The target is large ribosomal subunit protein eL31.

Target sequence: MAPAKKGGEKKKGRSAINEVVTREYTINIHKRIHGIGFKKRAPRALKEIRKFAVKEMRTPDVRIDTRLNKAVWAKGIRNVPYRIRVRLSRKRNEDEDSPNKLYTLVTYVPVTNYKGLQTVNVDEN

Starting minibinder sequence: SEEEERKLRMYGRRLERILRRFREWAAAGGEDEKELDELISELALLYTNILIDEVKNVRELYRKMREVLRRFSRNKFARIQLEHIESQ

Predicted complex (target, then binder):
Amino acid sequence: MAPAKKGGEKKKGRSAINEVVTREYTINIHKRIHGIGFKKRAPRALKEIRKFAVKEMRTPDVRIDTRLNKAVWAKGIRNVPYRIRVRLSRKRNEDEDSPNKLYTLVTYVPVTNYKGLQTVNVDEN
Amino acid sequence: SEEEERKLRMYGRRLERILRRFREWAAAGGEDEKELDELISELALLYTNILIDEVKNVRELYRKMREVLRRFSRNKFARIQLEHIESQ
């Protein structure tokens, strides 16, 4: 018997690829940029946040909110947050001529304590 | 292309200098500080996008800069930068 069902449920074809959805995540920036050169951590952190959003929301069109960018750059190009709370909102693209019908907006969620924070769905369209 | 990448790095450095000037003007105080801070935030995001290779070429860079600057056209410095870009 080959029980390979557990890890694939989030990866299985979701019937809602056209669905508007919003979720909050805590991203471990430190883990994702470990081993990267020390001089340009803020741009790299944002690149990793984009990769995370593409993976989780399955959209190639990812747009970083200015407040999130500001939060990552807040202590300079070399000092990035260890973790950051974000809200990923997959939305319909208003431009009907766009090759992508959906895009993901990544926004900043300010928190003071990350202990116990989990991935949650947010009820907003 | 290699020439396009070199041009993007050159214009990225110019954008960094523009951001520094805007930040200096904001720090000096004055009216419309909220609007100037929003403009700075939008241009800083564009700078990030250049650094992470999300801007493909100089034409796209100028298109994105025009979009941002036009939203803040009440700001004198934004108009100056817009006029400069459109002379390119």
């Amino acid at each position: 018997m080959a029980p390979a069902k557990k890890g694939g449920e989030k990866k299985k074809g979701r019937s809602a690829i056209n669905e508007v959805v919003t979720r909050e995540y805590t991203i471990n920036i430190h883990k994702r940029i470990h081993g990267i050169g020390f001089k340009k951590r803020a741009p790299r952190a944002l690149k990793e946040i984009r990769k995370f959003a593409v993976k989780e929301m399955r959209t190639p069109d990812v747009r970083i909110d200015t407040r999130l960018n500001k939060a990552v750059w807040a202590k300079g190009i070399r000092n990035v947050p260890y973790r950051i709370r974000v809200r990923l909102s997959r939305k319909r693209n208003e431009d009907e001529d766009s090759p992508n019908k959906l895009y993901t907006l990544v926004t900043y969620v300010p928190v003071t304590n990350y202990k116990g924070l989990q991935t949650v769905n947010v009820d907003e369209n | 292309s290699e020439e396009e990448e070199r041009k993007l790095r050159m214009y990225g450095r110019r954008l960094e200098r523009i951001l520094r000037r805007f930040r200096e003007w904001a720090a000096a105080g004055g009216e419309d500080e909220k609007e100037l801070d929003e403009l700075i935030s939008e241009l800083a995001l564009l700078y990030t996008n250049i650094l992470i290779d999300e801007v493909k070429n100089v034409r796209e860079l100028y298109r994105k800069m025009r979009e941002v600057l036009r939203r803040f056209s009440r700001n004198k410095f934004a108009r100056i930068q817009l006029e400069h870009i459109e002379s390119q």

All structures and outcomes here come from computational modelling and scoring of the interface, not from experiments.

## Trial 1: Y47L/E54K

The starting design is the first baseline. Y47L/E54K changes binder Y47, which grazes target W73 from helix 2, and loop residue E54, which lies against target R50 and forms a salt bridge with it. The pair is predicted to diminish binding sharply. No reliable binding pose emerges. Lysine may be repelled by the arginine, but the two mutations cannot be judged separately.

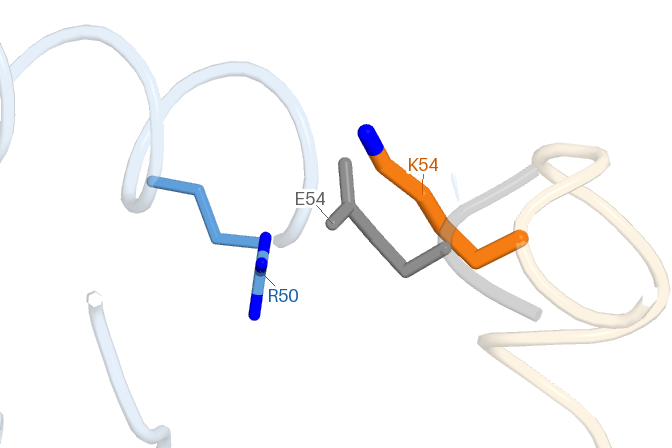
E54K beside target R50, with the old side chain in gray, the new one in orange and the target in blue. Each close-up shows one of several predicted models, with close polar atoms joined by dashes; some don't hold up in repeat predictions, and the text doesn't count them.

## Trial 2: D37N/L45F

On binder helix 2, D37 forms a salt bridge with target K70, while L45 nestles against target I64, T66 and N69. D37N/L45F gives a much poorer predicted binder, which cannot be placed on the target with confidence. Asparagine removes a charge and phenylalanine adds a rigid ring, and either could be responsible.

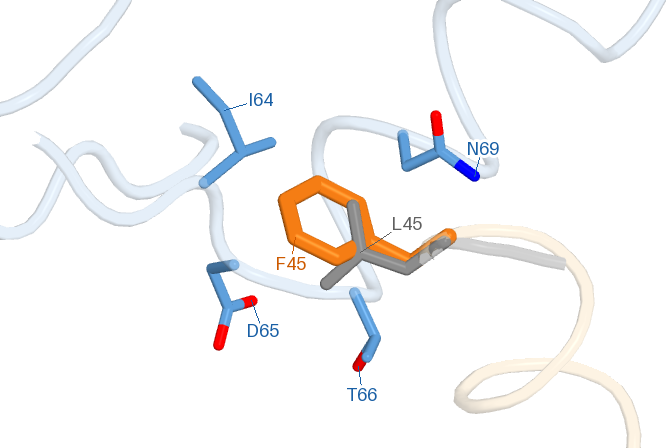
L45F overlaid on the baseline pose, with target I64, D65, T66 and N69.

## Trial 3: I52K

Binder I52, late in helix 2, rests against target P43 and K47. I52K is predicted to be strongly deleterious. The variant has no dependable pose, but a likely explanation is that a compact hydrophobic contact gives way to a positive charge beside the target's own K47.

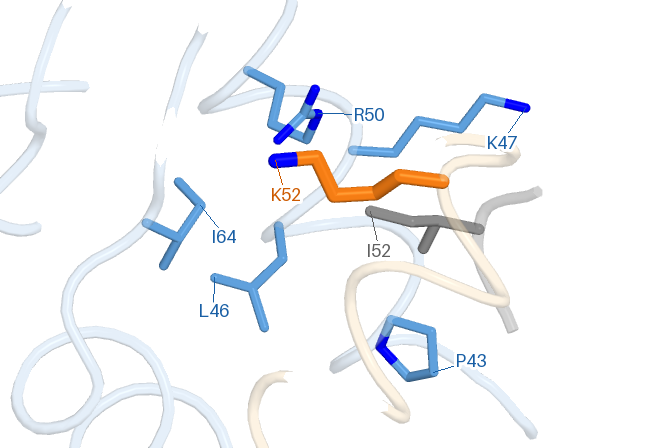
I52K overlaid on the baseline pose, with target P43, L46, K47 and R50.

## Trial 4: I52W

I52W puts a large aromatic side chain where the binder's isoleucine meets target P43 and K47. The result is far inferior by the score, and its placement is uncertain. Hydrophobicity alone seems insufficient here, as tryptophan may be too bulky to sit against the target helix.

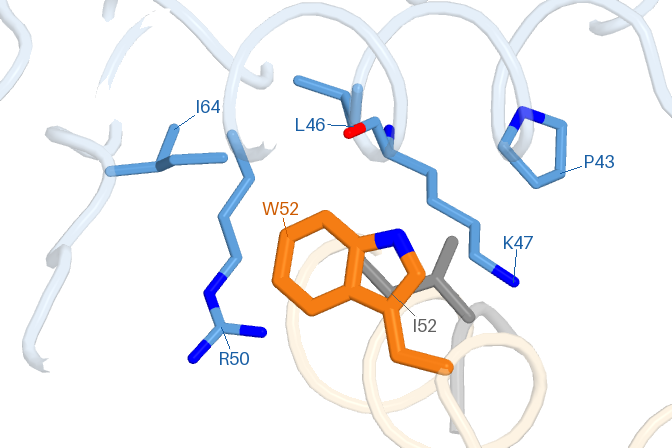
I52W with target P43, L46, K47, R50 and I64.

## Trial 5: L51V/E54D

L51V/E54D shortens two binder side chains: L51 in helix 2, which touches target P43 and W73, and E54, the partner of target R50. This variant is a far poorer predicted binder and finds no convincing pose. Both mutations preserve chemical character, so lost reach at either site may matter, as may valine's weaker preference for helices.

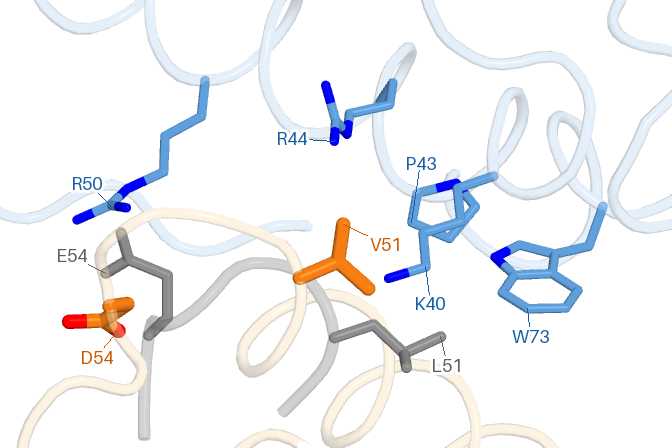
L51V/E54D with target residues including P43, R50 and W73.

## Trial 6: T48L/I52Q

Binder T48, in helix 2, contacts target L46 and hydrogen-bonds to target N69 and W73. T48L/I52Q replaces it along with the isoleucine that meets target P43 and K47. Together the mutations are predicted to diminish binding greatly, leaving no trustworthy pose. Leucine lacks threonine's hydroxyl and glutamine makes a hydrophobic contact polar, so both are plausible causes.

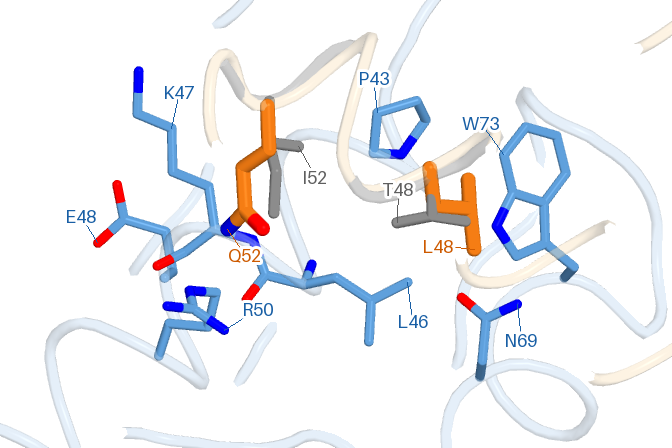
T48L/I52Q overlaid on the baseline pose, with target P43, L46, K47, N69 and W73.

## Trial 7: E42S/L51M

In binder helix 2, E42 leans on target T66, and L51 on target P43 and W73. E42S/L51M is predicted to be highly deleterious. The complex is too uncertain for new contacts to be read. Serine may be too short, or flexible methionine may fit less snugly than leucine.

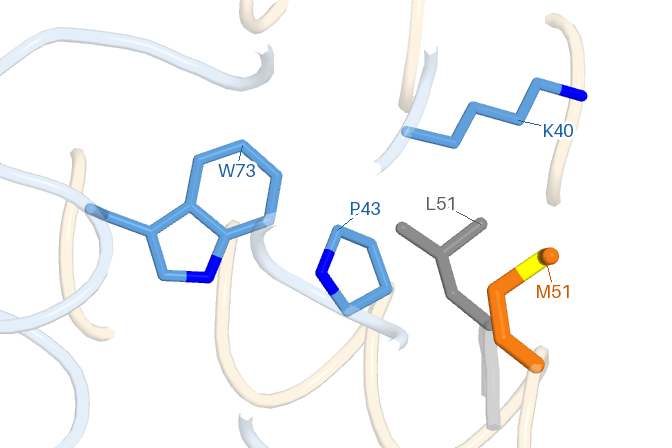
L51M with target K40, P43 and W73.

## Trial 8: I52E

I52E brings a negative charge to the binder position that touches target P43 and K47. By the score, it is far inferior to the baseline, and no clear pose is found. Although glutamate could in principle pair with the target lysine, both charges have now fared badly, suggesting that this spot needs nonpolar contact.

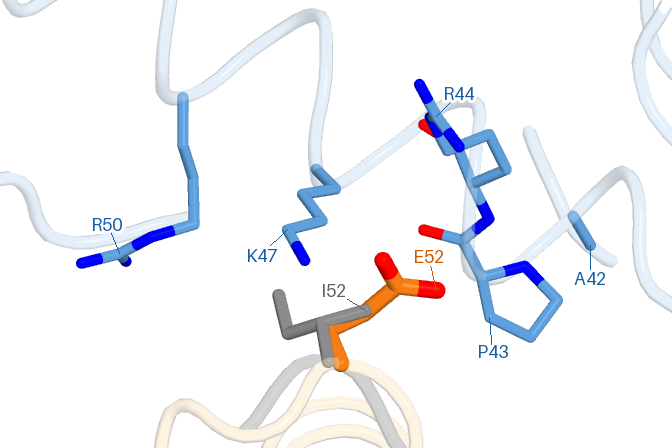
I52E overlaid on the baseline pose, with target P43, R44, K47 and R50.

## Trial 9: L45Y

L45Y alone replaces the binder leucine lying against target I64, T66 and N69. It yields a much poorer predicted binder. The binder adopts a different pose, in which Y45 meets target W73 instead. An aromatic ring probably does not fit the leucine's site, which would also agree with the earlier trial containing L45F.

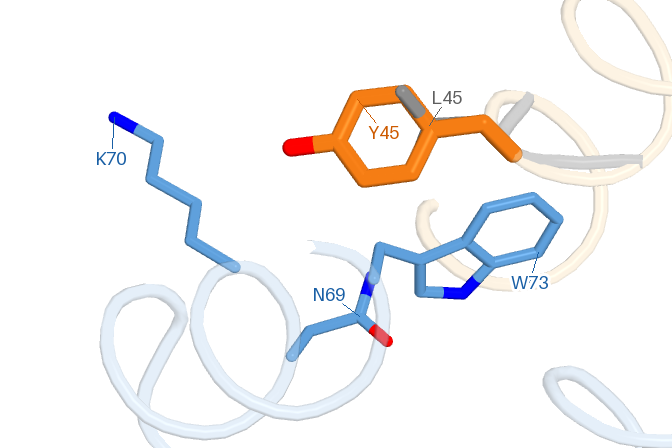
L45Y with target N69, K70 and W73, the baseline binder overlaid on the variant's pose.

## Trial 10: I52M

I52M exchanges the binder's branched isoleucine, next to target P43 and K47, for an unbranched hydrophobic residue of similar size. It is predicted to diminish binding severely. M52 keeps target K47 and reaches target L46, but leaves P43. Taken with the other replacements, this suggests that isoleucine's shape matters as well as its hydrophobicity.

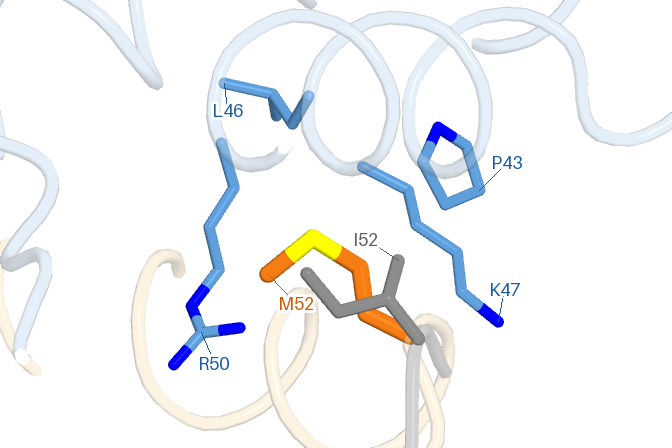
I52M with target P43, L46, K47 and R50.

## Trial 11: K64R

Binder K64 sits in helix 3 and has no consistent contact with the target. K64R is predicted to be about neutral, so the starting design remains the baseline. Arginine makes no lasting contact either, and keeping the same charge away from the interface presumably changes little.

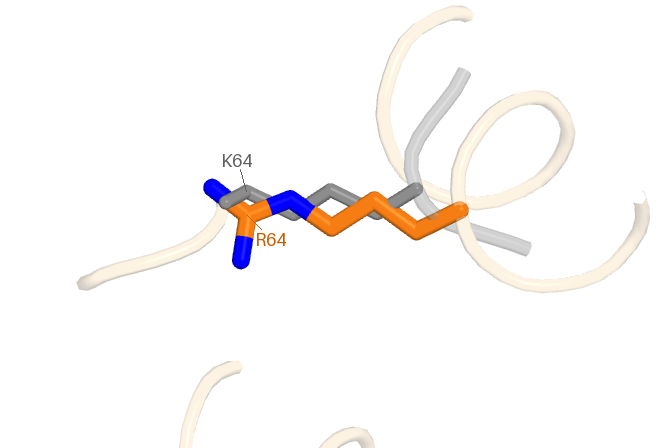
K64R, with no target residue near enough to show.

## Trial 12: E42Y

E42Y puts an aromatic ring in place of the binder glutamate that touches target T66. The variant is inferior by the score, though the drop is less drastic than for the earlier interface mutations. Y42 still touches target T66, so the contacts do not explain the loss.

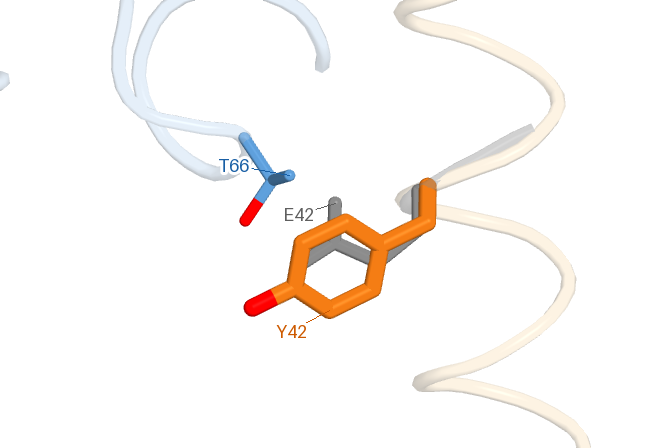
E42Y beside target T66.

## Trial 13: L45Q/T48Y

L45Q/T48Y alters neighboring turns of binder helix 2, where L45 meets target I64, T66 and N69, and T48 meets target L46, N69 and W73. The combination is predicted to be very deleterious, with no credible pose. Glutamine may weaken the hydrophobic fit, while tyrosine probably holds its hydroxyl too far out to reproduce threonine's hydrogen bonds.

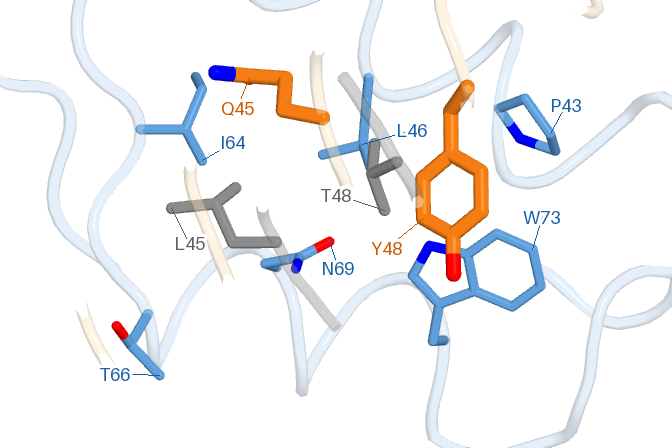
L45Q/T48Y with target L46, I64, T66, N69 and W73.

## Trial 14: Q81I

Binder Q81, in helix 4, makes no persistent contact with the target. Q81I is predicted to boost binding and is carried forward in the new baseline. I81 also lacks a steady target contact in this comparison, so direct contacts do not account for the gain. A hydrophobic side chain might help settle helix 4, but that is conjecture.

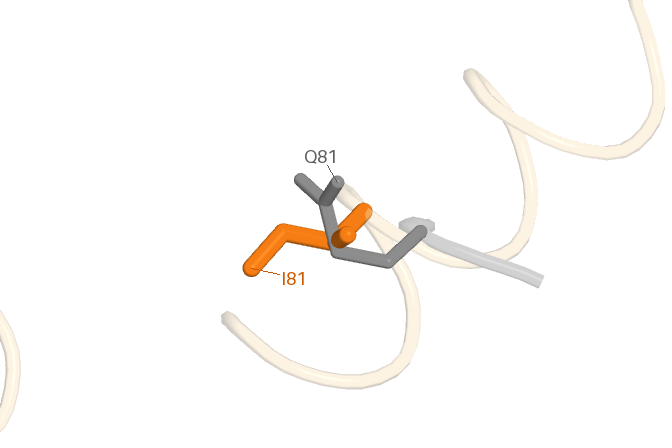
Q81I, with no target residue close enough to draw.

## Trial 15: T48L

T48L, now on its own, replaces the binder threonine that touches target L46 and hydrogen-bonds to target N69 and W73. The variant is a far poorer predicted binder than the Q81I baseline and has no well-defined pose. The mutation is therefore damaging even without I52Q, probably because the site needs a small side chain that can form hydrogen bonds.

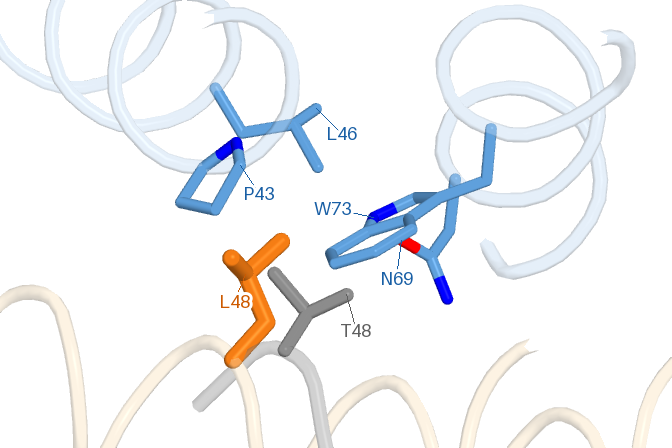
T48L with target P43, L46, N69 and W73.

## Trial 16: L51Y/E54R

L51Y/E54R enlarges the binder residue touching target P43 and W73 and reverses the charge paired with target R50. The score ranks this variant as greatly inferior.

The pose shifts, with Y51 against target P43 and K47. R54 forms a salt bridge with target D61 but also lies against the like-charged target R63. Binder I52 trades target P43 for R50, and binder S41 and E42 both lose target T66. The new salt bridge apparently cannot make up for the displacement of helix 2.

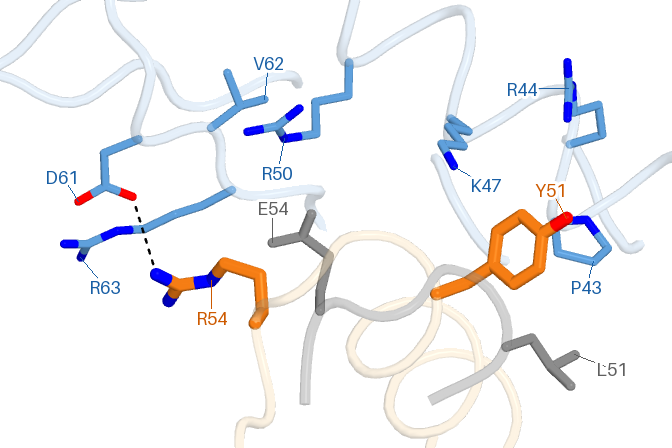
L51Y/E54R with target P43, K47, R50, D61 and R63.

## Trial 17: D37R/L45F

D37R/L45F reverses the binder charge that pairs with target K70 and enlarges the leucine beside target I64, T66 and N69. It is predicted to diminish binding steeply, and the binder cannot be reliably positioned. Arginine may repel the target lysine, but every variant with a ring at binder position 45 has fared badly, so L45F could suffice.

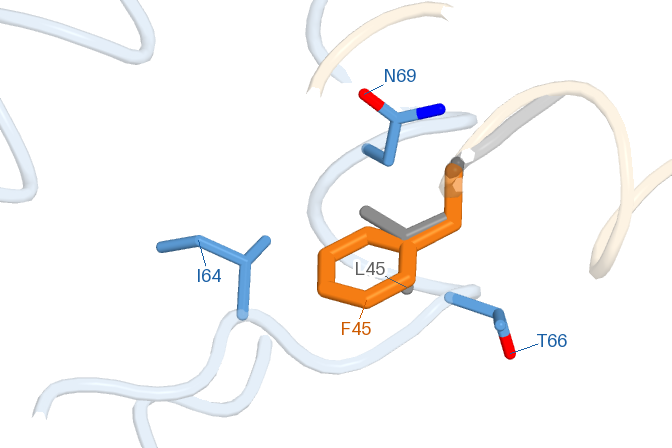
L45F overlaid on the baseline pose, with target I64, T66 and N69.

## Trial 18: D37E/Y47N

In the current baseline, binder D37 pairs with target K70, and binder Y47 rests on target W73. D37E/Y47N is predicted to be beneficial, and both mutations join Q81I in the baseline.

E37 keeps the salt bridge, while N47 only brushes target W73. Binder I52 leaves target P43 and gains target L46 and R50, and binder D53 takes over the R50 salt bridge from E54. A longer acid at one site and a smaller residue at the other may let helix 2 seat differently, though neither mutation can be credited alone.

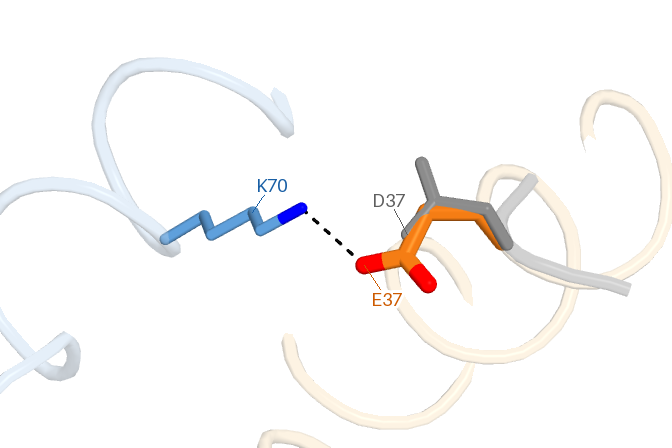
D37E beside target K70.

## Trial 19: A26V

A26V adds bulk in binder helix 1, where the alanine has no regular contact with the target. The variant is roughly equivalent by the score and is not kept. Valine likewise stays clear of the target, which probably explains the lack of effect.

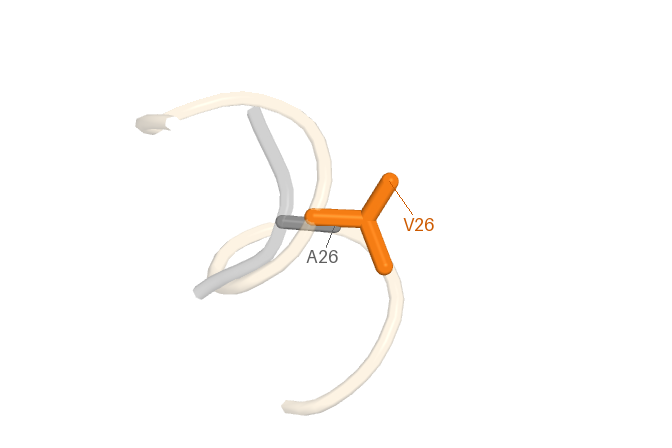
A26V, with no target residue within drawing range.

## What the target wants from a binder

The best design carries D37E/Y47N/Q81I. It is a far better predicted binder than the starting design, and its interface is modelled with confidence.

Final sequence: SEEEERKLRMYGRRLERILRRFREWAAAGGEDEKELEELISELALLNTNILIDEVKNVRELYRKMREVLRRFSRNKFARIILEHIESQ

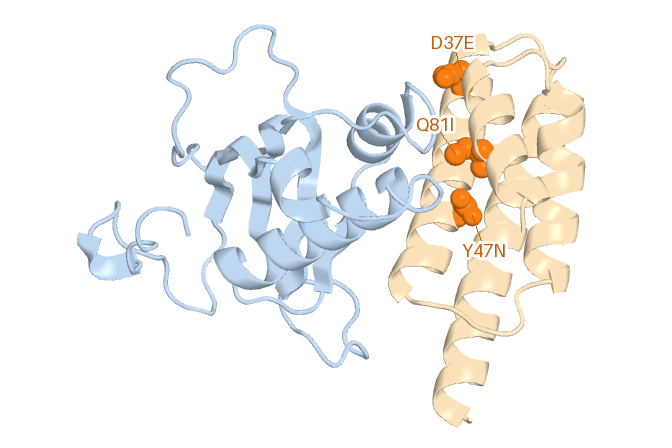
The final complex, with the target in pale blue, the binder in pale orange and the D37E/Y47N/Q81I side chains as orange spheres.

The predictions favor a closely fitted core on binder helix 2. They prefer leucine at position 45 against target I64, T66 and N69, threonine at 48 for hydrogen bonds to target N69 and W73, and isoleucine at 52 against target L46, K47 and R50. The backbone of binder A44 adds a hydrogen bond to target N69. Binder L51, on target P43, also seems worth keeping, although it was only changed alongside other residues.

Around this core, the favored design meets the target's positive charges with acids: binder E37, D53 and E54 pair with target K70, R50 and K47, respectively. Helix 4 supplies a further, largely hydrophobic surface in the final model. Binder F77 touches target K70 and W73, I80 touches target A74 and G76, and H84 touches target W73 and I77. Binder I81 also rests on target W73 here, a contact that was not steady when the mutation was introduced.

The predictions argue against aromatic rings at binder position 45, tyrosine at 42, larger residues at 48, and charged, bulky or unbranched replacements at 52. Positive charges at 37 and 54 also look unfavorable, though that evidence comes only from paired mutations. Overall, they favor preserving binder L45, T48, L51 and I52 and seeking gains in the positions around them.